Q: What is the target, and where does the binder sit?

The target sequence: MQNKSLVVIDIQNDITKNYKEIIDNVNRAIDWAVENEIHVVYIRHYNLSDGTRTFKPNTRGSELVPDMKLVSTNIFEKSKGNALTSEDFADFIRKNNISEFYIAGADAIACVKSTVYNMCKNNYKVTVI

The starting minibinder, 63 residues long: GKVPETVVIKAGSKEIELDVSDDDRLEDAAMTLQELYEEGELSREEASEYIDILMERHMEVQQ

Predicted complex (target, then binder):
Amino acid sequence: MQNKSLVVIDIQNDITKNYKEIIDNVNRAIDWAVENEIHVVYIRHYNLSDGTRTFKPNTRGSELVPDMKLVSTNIFEKSKGNALTSEDFADFIRKNNISEFYIAGADAIACVKSTVYNMCKNNYKVTVI
Amino acid sequence: GKVPETVVIKAGSKEIELDVSDDDRLEDAAMTLQELYEEGELSREEASEYIDILMERHMEVQQ
Repeated sequence: MQNKSLVVIDIQNDITKNYKEIIDNVNRAIDWAVENEIHVVYIRHYNLSDGTRTFKPNTRGSELVPDMKLVSTNIFEKSKGNALTSEDFADFIRKNNISEFYIAGADAIACVKSTVYNMCKNNYKVTVI
Repeated sequence: GKVPETVVIKAGSKEIELDVSDDDRLEDAAMTLQELYEEGELSREEASEYIDILMERHMEVQQ
């Protein structure tokens, strides 16, 4: 395994925009990561916000989409936009000496922007697929 | 510097005030923008621009 991770962000049932294209792209990225011995990580967002409805805990909307390839058990949860706030993901990064990320995900604009910004701020190499 | 407590956005024909006074309110505001985009009230470009404004406010709040 290389010290690199594909990070699949927020591919959960509440995504509605560009669903087919997004799932096709994510599944291709997963195949590529497996072929290149790159870790595959899945980030699930659980929305704890008042007054919003997307990715609410214990709803169908928060479940991972059935059409997505699941090739690892590295499924980590977050409740903030920045995926690095997930303790289990942070532990995975440390354990595997990850230095480089490939980002694929839903059209969850804020989560992707926040995660990429913070990864760059913390001196990781980041590529958005 | 001090950050404004609200950001006004235009979604369709409406103006909406988003509370951005602290980190939790910024998370709520970001999800609201995402939902407006999902519902077709904002284009992707509009939502992205507003989210950039929220991220700038987040950096100011985190100082």

A: The target is a bacterial isochorismatase-like domain-containing protein. The binder's two helices lie against several loops and a helix bearing both hydrophobic and charged side chains. All structures and binding effects here are computed, and would need experiments to confirm them.

Q: Call the best binder so far the parent sequence. Its Met59 rests on target Tyr117. True or false: Met59Ala weakens predicted binding.

A: False; it is about the same, so the parent stays. Alanine loses the contact, which seems dispensable here.

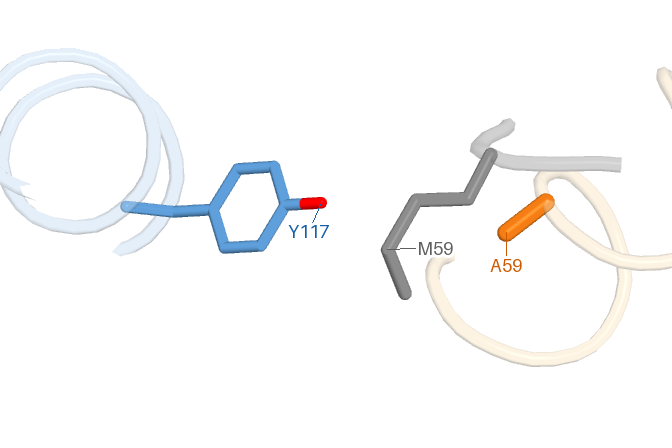
Met59Ala beside target Tyr117, with the old side chain gray, the new one orange and target residues blue. Each close-up shows one of several predicted models, with close polar atoms joined by dashes; the text goes by what most predictions agree on, which may be fewer bonds.

Q: Binder Glu35 touches target Thr52 and hydrogen-bonds to Arg53 and Thr54, while binder Asp52 salt-bridges target Lys113. Is Glu35Tyr+Asp52Gln bad news?

A: Yes, predicted binding falls. The binder shifts, its tyrosine hydrogen-bonds to target His45 and Asn47, and its glutamine only grazes Lys113. Either lost carboxylate could be responsible.

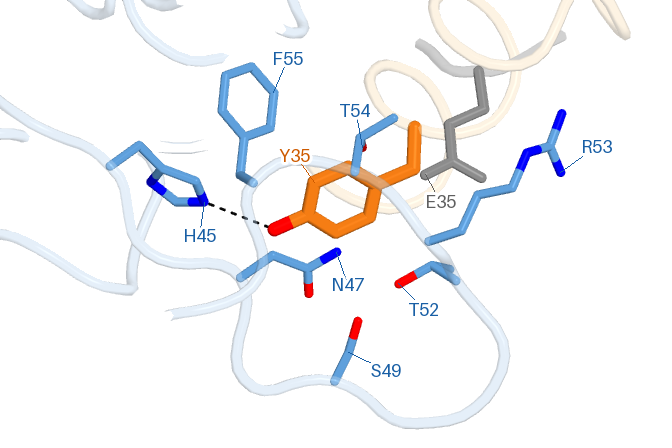
Glu35Tyr among target His45, Asn47, Thr52, Arg53 and Thr54.

Q: Binder Glu27 contacts target Lys80 and Gly81; binder Tyr37 contacts target Lys17, Asp107 and Ile109. Does Glu27Pro+Tyr37Leu reduce binding?

A: Yes, sharply in the prediction, which finds no reliable placement. Proline may disturb the first helix, and leucine cannot make tyrosine's hydrogen bond to Asp107, but their effects cannot be separated.

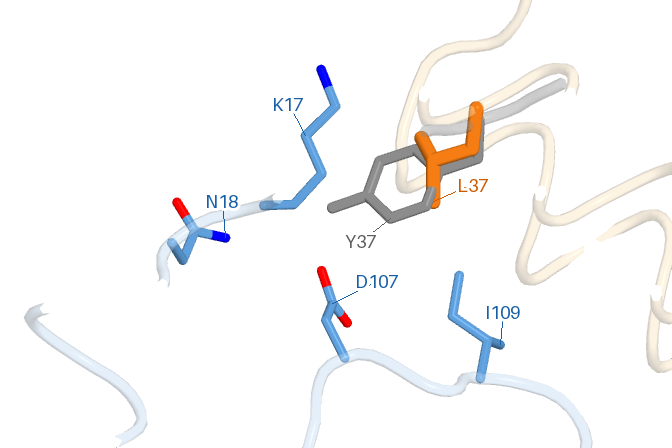
Tyr37Leu, overlaid on the earlier pose, near target Lys17, Asp107 and Ile109.

Q: Binder Asp28 hydrogen-bonds to target Ser49. Which binds more tightly, the Asp28Glu variant or the parent?

A: The variant is predicted to, and becomes the parent sequence. Glutamate lies against target Ser49 and Gly51 without that hydrogen bond; its longer reach may suit this loop.

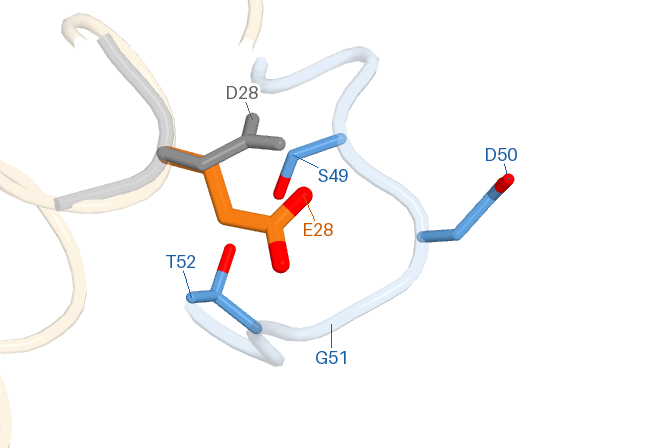
Asp28Glu beside target Ser49, Asp50, Gly51 and Thr52.

Q: Binder Glu35 holds target Thr52 through Thr54, and binder Arg44 salt-bridges target Asp107 and touches Ile109. Would Glu35Tyr+Arg44Val bind better or worse?

A: Worse, as modelled. The binder moves, with tyrosine keeping only Thr52 and valine only Ile109. Lost charge pairing at either position may explain it.

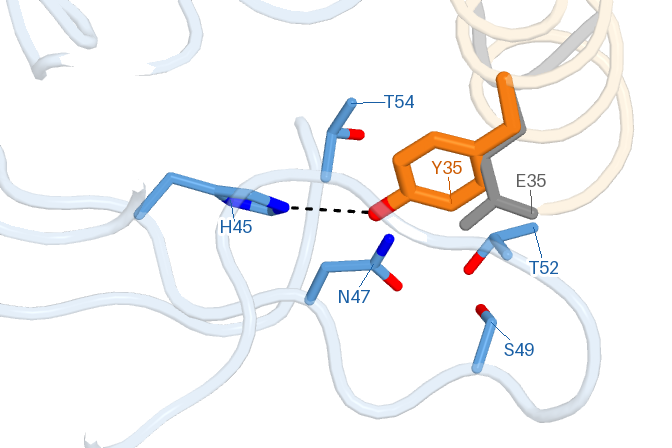
Glu35Tyr near target His45, Asn47 and Thr52, with the old binder overlaid on the new pose.

Q: Binder Glu38 touches target Ile15 and hydrogen-bonds to the Thr16 backbone. True or false: with Glu38Asn, binding falls below the parent's.

A: False; predicted binding holds, and the parent stays. Asparagine only brushes target Thr16 and Lys17, suggesting the old contacts add little.

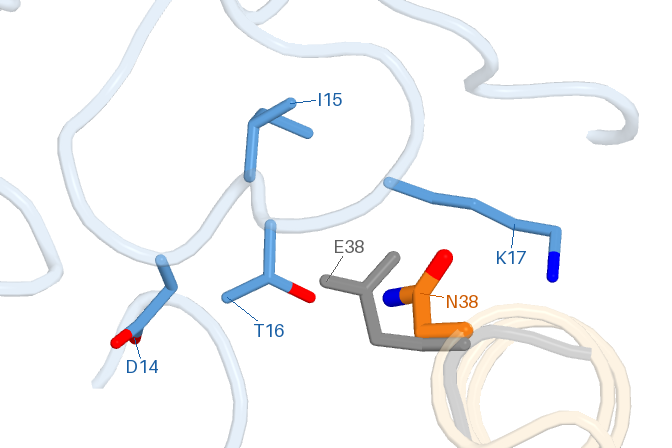
Glu38Asn beside target Ile15, Thr16 and Lys17.

Q: Binder Ile51 nestles against target Ile109 and Ala110. Is Ile51Trp bad for binding?

A: Yes, the predicted loss is large. Tryptophan meets target Lys113, Ser114 and Tyr117 instead, and binder Met31 leaves target Asn47 and Thr52. The ring is probably too bulky for the original spot and displaces the binder.

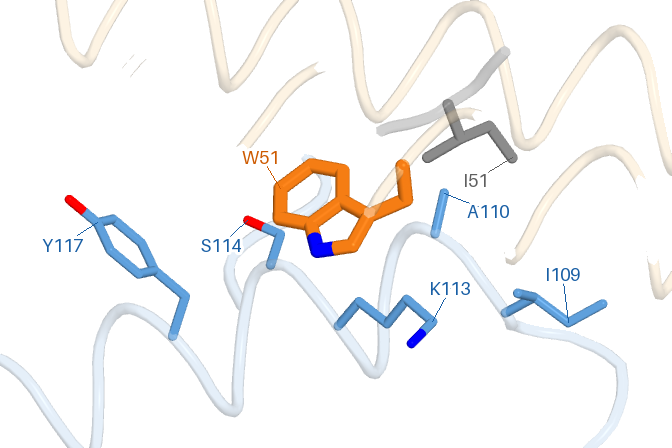
Ile51Trp among target Ile109, Ala110, Lys113, Ser114 and Tyr117.

Q: Binder Glu27 hydrogen-bonds to the target's Gly81 backbone, and binder Met55 covers target Lys113, Ser114 and Tyr117. Does Glu27Asp+Met55Phe reduce binding?

A: No, computed binding improves, and both changes join the parent. Aspartate adds a hydrogen bond to the target's Asn82 backbone, phenylalanine keeps methionine's partners, and the binder resettles with its Asp23 salt-bridging target Lys121. The shorter acid, the rigid ring or both may help.

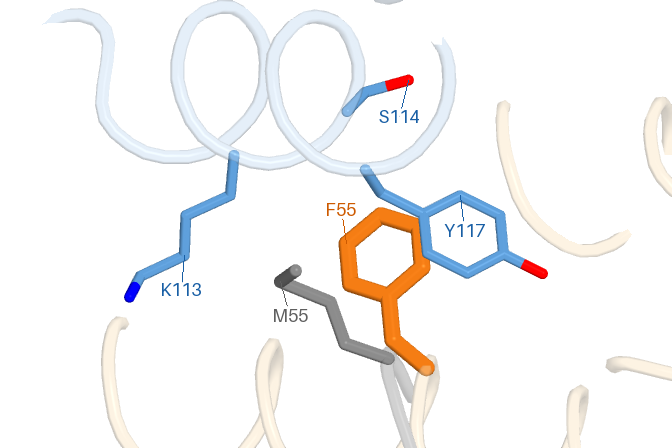
Met55Phe near target Lys113, Ser114 and Tyr117, with the old binder overlaid on the new pose.

Q: Binder Leu26 grazes target Tyr117; binder Ile51 now meets target Ile109, Ala110 and Lys113. Which binds more tightly, Leu26Ala+Ile51Leu or the parent?

A: Neither, by prediction, so the parent stays. Alanine makes no lasting contact, while leucine keeps isoleucine's partners, probably because it is similarly sized and hydrophobic.

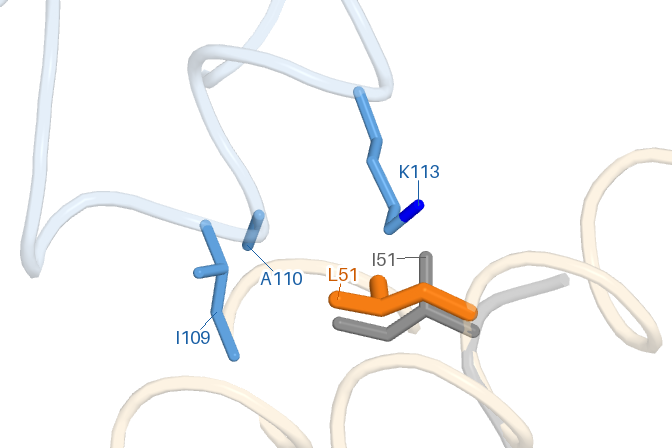
Ile51Leu beside target Ile109, Ala110 and Lys113.

Q: Binder Ser48 hydrogen-bonds to target Lys113. Would Ser48Asp bind better or worse?

A: About the same in the model, and it is not kept. Aspartate forms a salt bridge with Lys113, perhaps just trading one polar contact for another of similar worth.

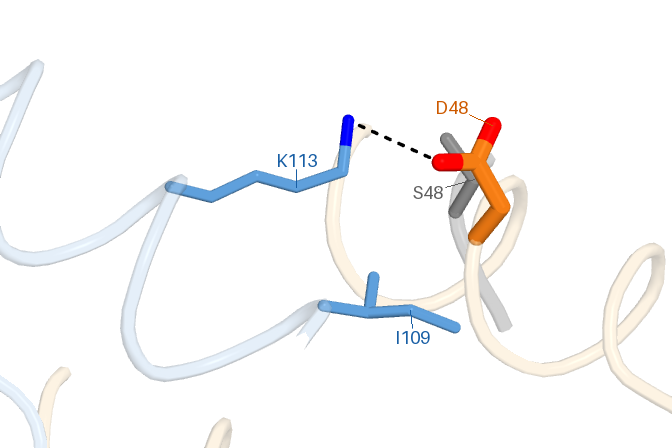
Ser48Asp beside target Ile109 and Lys113.

Q: Glu41, in a binder loop, has no regular target partner. True or false: Glu41Lys weakens binding.

A: False; predicted binding is comparable, and the parent stays. Lysine finds no partner either, so charge here seems unimportant.

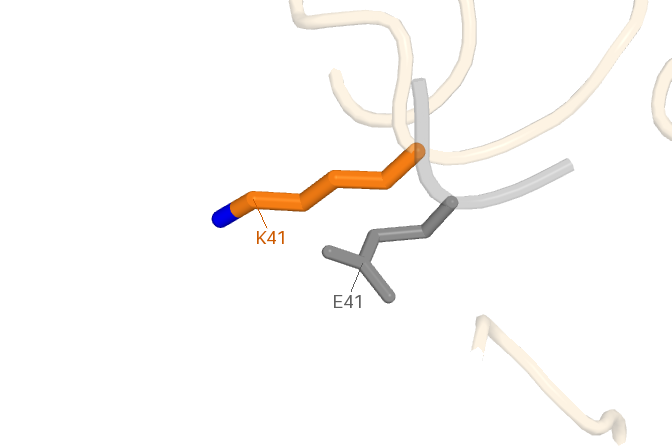
Glu41Lys, with no target residue close enough to draw.

Q: Binder Lys2 is another loop residue without lasting target contact. Is Lys2Pro bad news?

A: No, it is good news for predicted binding, and enters the parent. Proline also stays off the target. Binder Asp27 settles against target Gly81, and binder Ser48 loses its bond to target Lys113, but these contacts do not clearly explain the gain.

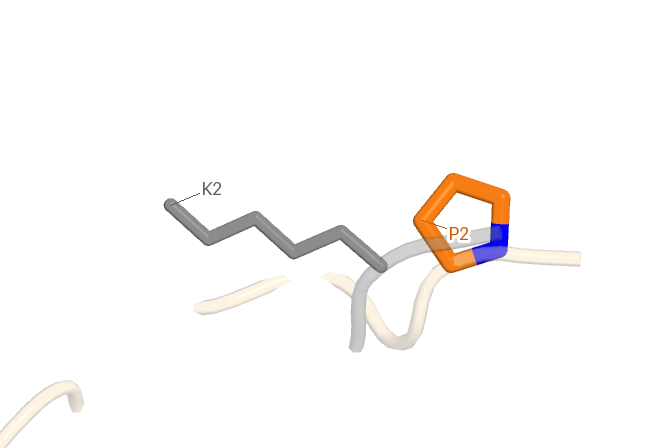
Lys2Pro, with no target residue near enough to show.

Q: Back to binder Ile51, against target Ile109, Ala110 and Lys113. Does Ile51Thr reduce binding?

A: Yes, as computed. Threonine keeps only Lys113 and is probably too small and polar to cover the hydrophobic patch.

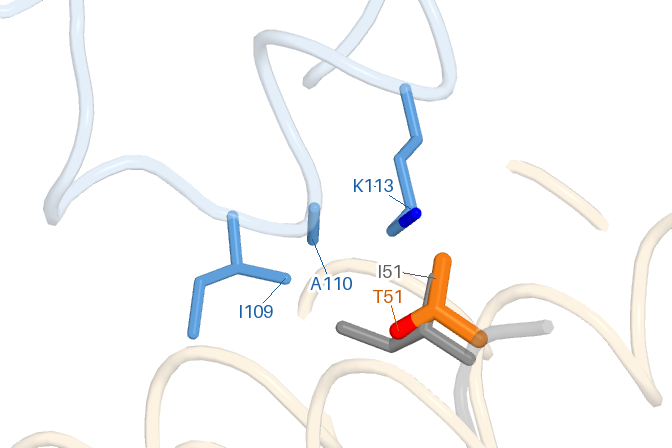
Ile51Thr beside target Ile109, Ala110 and Lys113.

Q: Glu56 and Val61, in the binder's second helix, lack persistent target contacts. Which binds more tightly, Glu56Leu+Val61Ile or the parent?

A: The parent is expected to. Neither new residue engages the target. Binder Asp27 loses a hydrogen bond to target Ser114, but the cause of the decline is unclear.

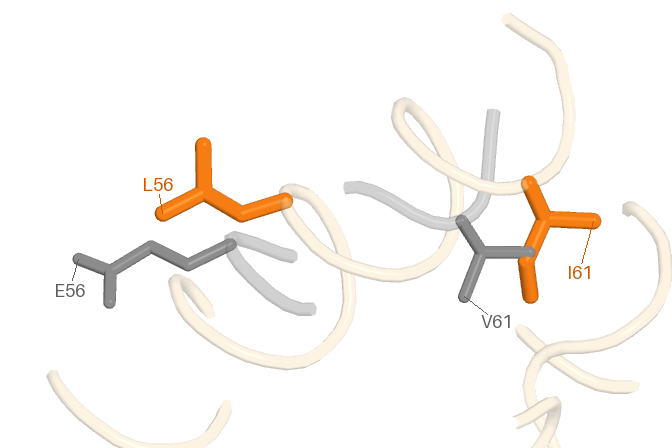
Glu56Leu+Val61Ile, with no target residue close enough to draw.

Q: Binder Leu26 only skims target Tyr117. Would Leu26Phe bind better or worse?

A: Far worse, in the prediction. The new ring merely brushes target Ser114 and Tyr117, while binder Phe55 loses target Lys113 and Ser114. The added bulk may crowd Phe55 out of place.

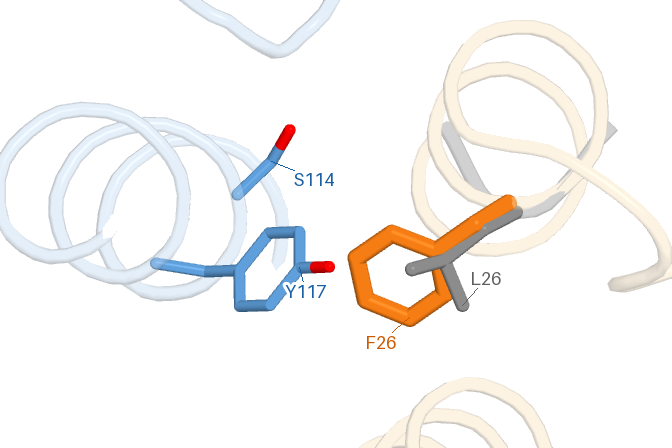
Leu26Phe beside target Ser114 and Tyr117.

Q: Binder Phe55 lies across target Lys113, Ser114 and Tyr117. True or false: Phe55Leu binds less well than the parent.

A: True, by a wide predicted margin. Leucine hardly reaches Lys113, and binder Asp23 loses its bridge to target Lys121. A smaller, branched side chain apparently cannot span this surface.

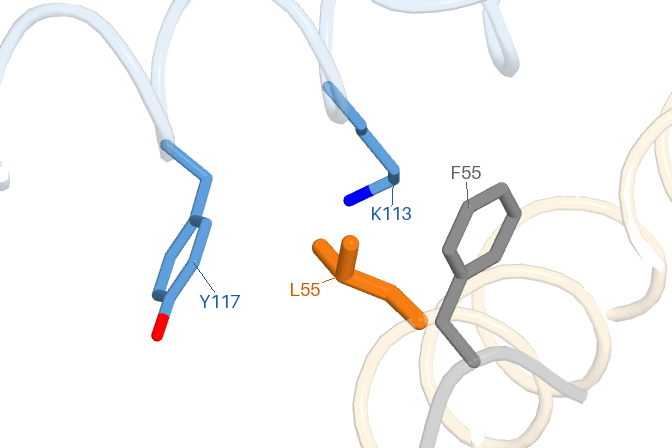
Phe55Leu near target Lys113 and Tyr117, with the old binder overlaid on the new pose.

Q: Binder Arg44 contacts target Ala106, Asp107 and Ile109, while binder Phe55 covers the same helical surface as before. Is Arg44Asn+Phe55Glu bad news?

A: Yes, predicted binding drops steeply, and no dependable arrangement emerges. Removing arginine's salt bridge, replacing the ring with a charge, or both could be responsible.

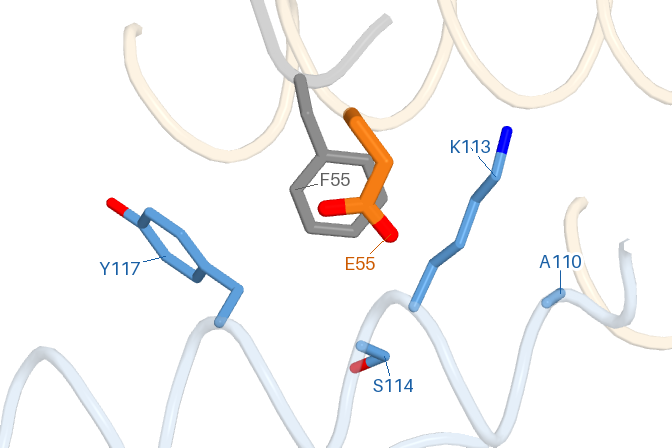
Phe55Glu near target Ala110, Lys113, Ser114 and Tyr117.

Q: Binder Phe55 and Met59 both touch target Tyr117. Does Phe55Met+Met59Leu reduce binding?

A: Yes, greatly, as modelled. Both still reach Tyr117, but methionine lacks the ring's contact with target Lys113. Losing phenylalanine is the likelier cause, since position 59 tolerates alanine in the starting binder, though neither change is isolated here.

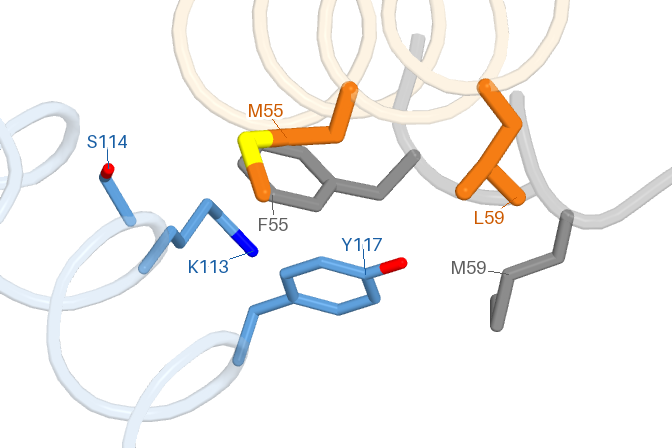
Phe55Met+Met59Leu beside target Lys113, Ser114 and Tyr117.

Q: Which design is best overall?

A: The one carrying Lys2Pro+Glu27Asp+Asp28Glu+Met55Phe. It is predicted to bind far better than the start, with a confidently modelled interface.

Its sequence: GPVPETVVIKAGSKEIELDVSDDDRLDEAAMTLQELYEEGELSREEASEYIDILFERHMEVQQ

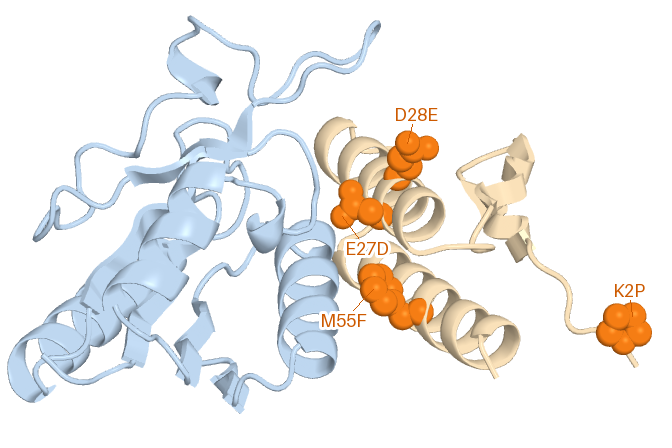
The final complex, target pale blue and binder pale orange, with side chains that differ from the start as orange spheres.

Q: What does this target want from a binder?

A: Against the target helix, the predictions favor phenylalanine at binder position 55 and a medium-sized hydrophobic residue, isoleucine or leucine, at 51. Toward the target loops, they favor aspartate at 27, seen only in designs that first gain it alongside Phe55, and glutamate at 28. Proline at 2 is favored for unclear reasons.

They also favor keeping the binder's polar contacts through Glu35, Tyr37, Arg44 and Asp52, though that evidence comes from paired changes. Binder Met31 and Gln34 sit in the interface but are untested, while positions 38, 41, 48 and 59 tolerate at least one substitution.

The predictions disfavor a bulky ring at 26 or 51, a small polar residue at 51, and giving up the aromatic ring at 55.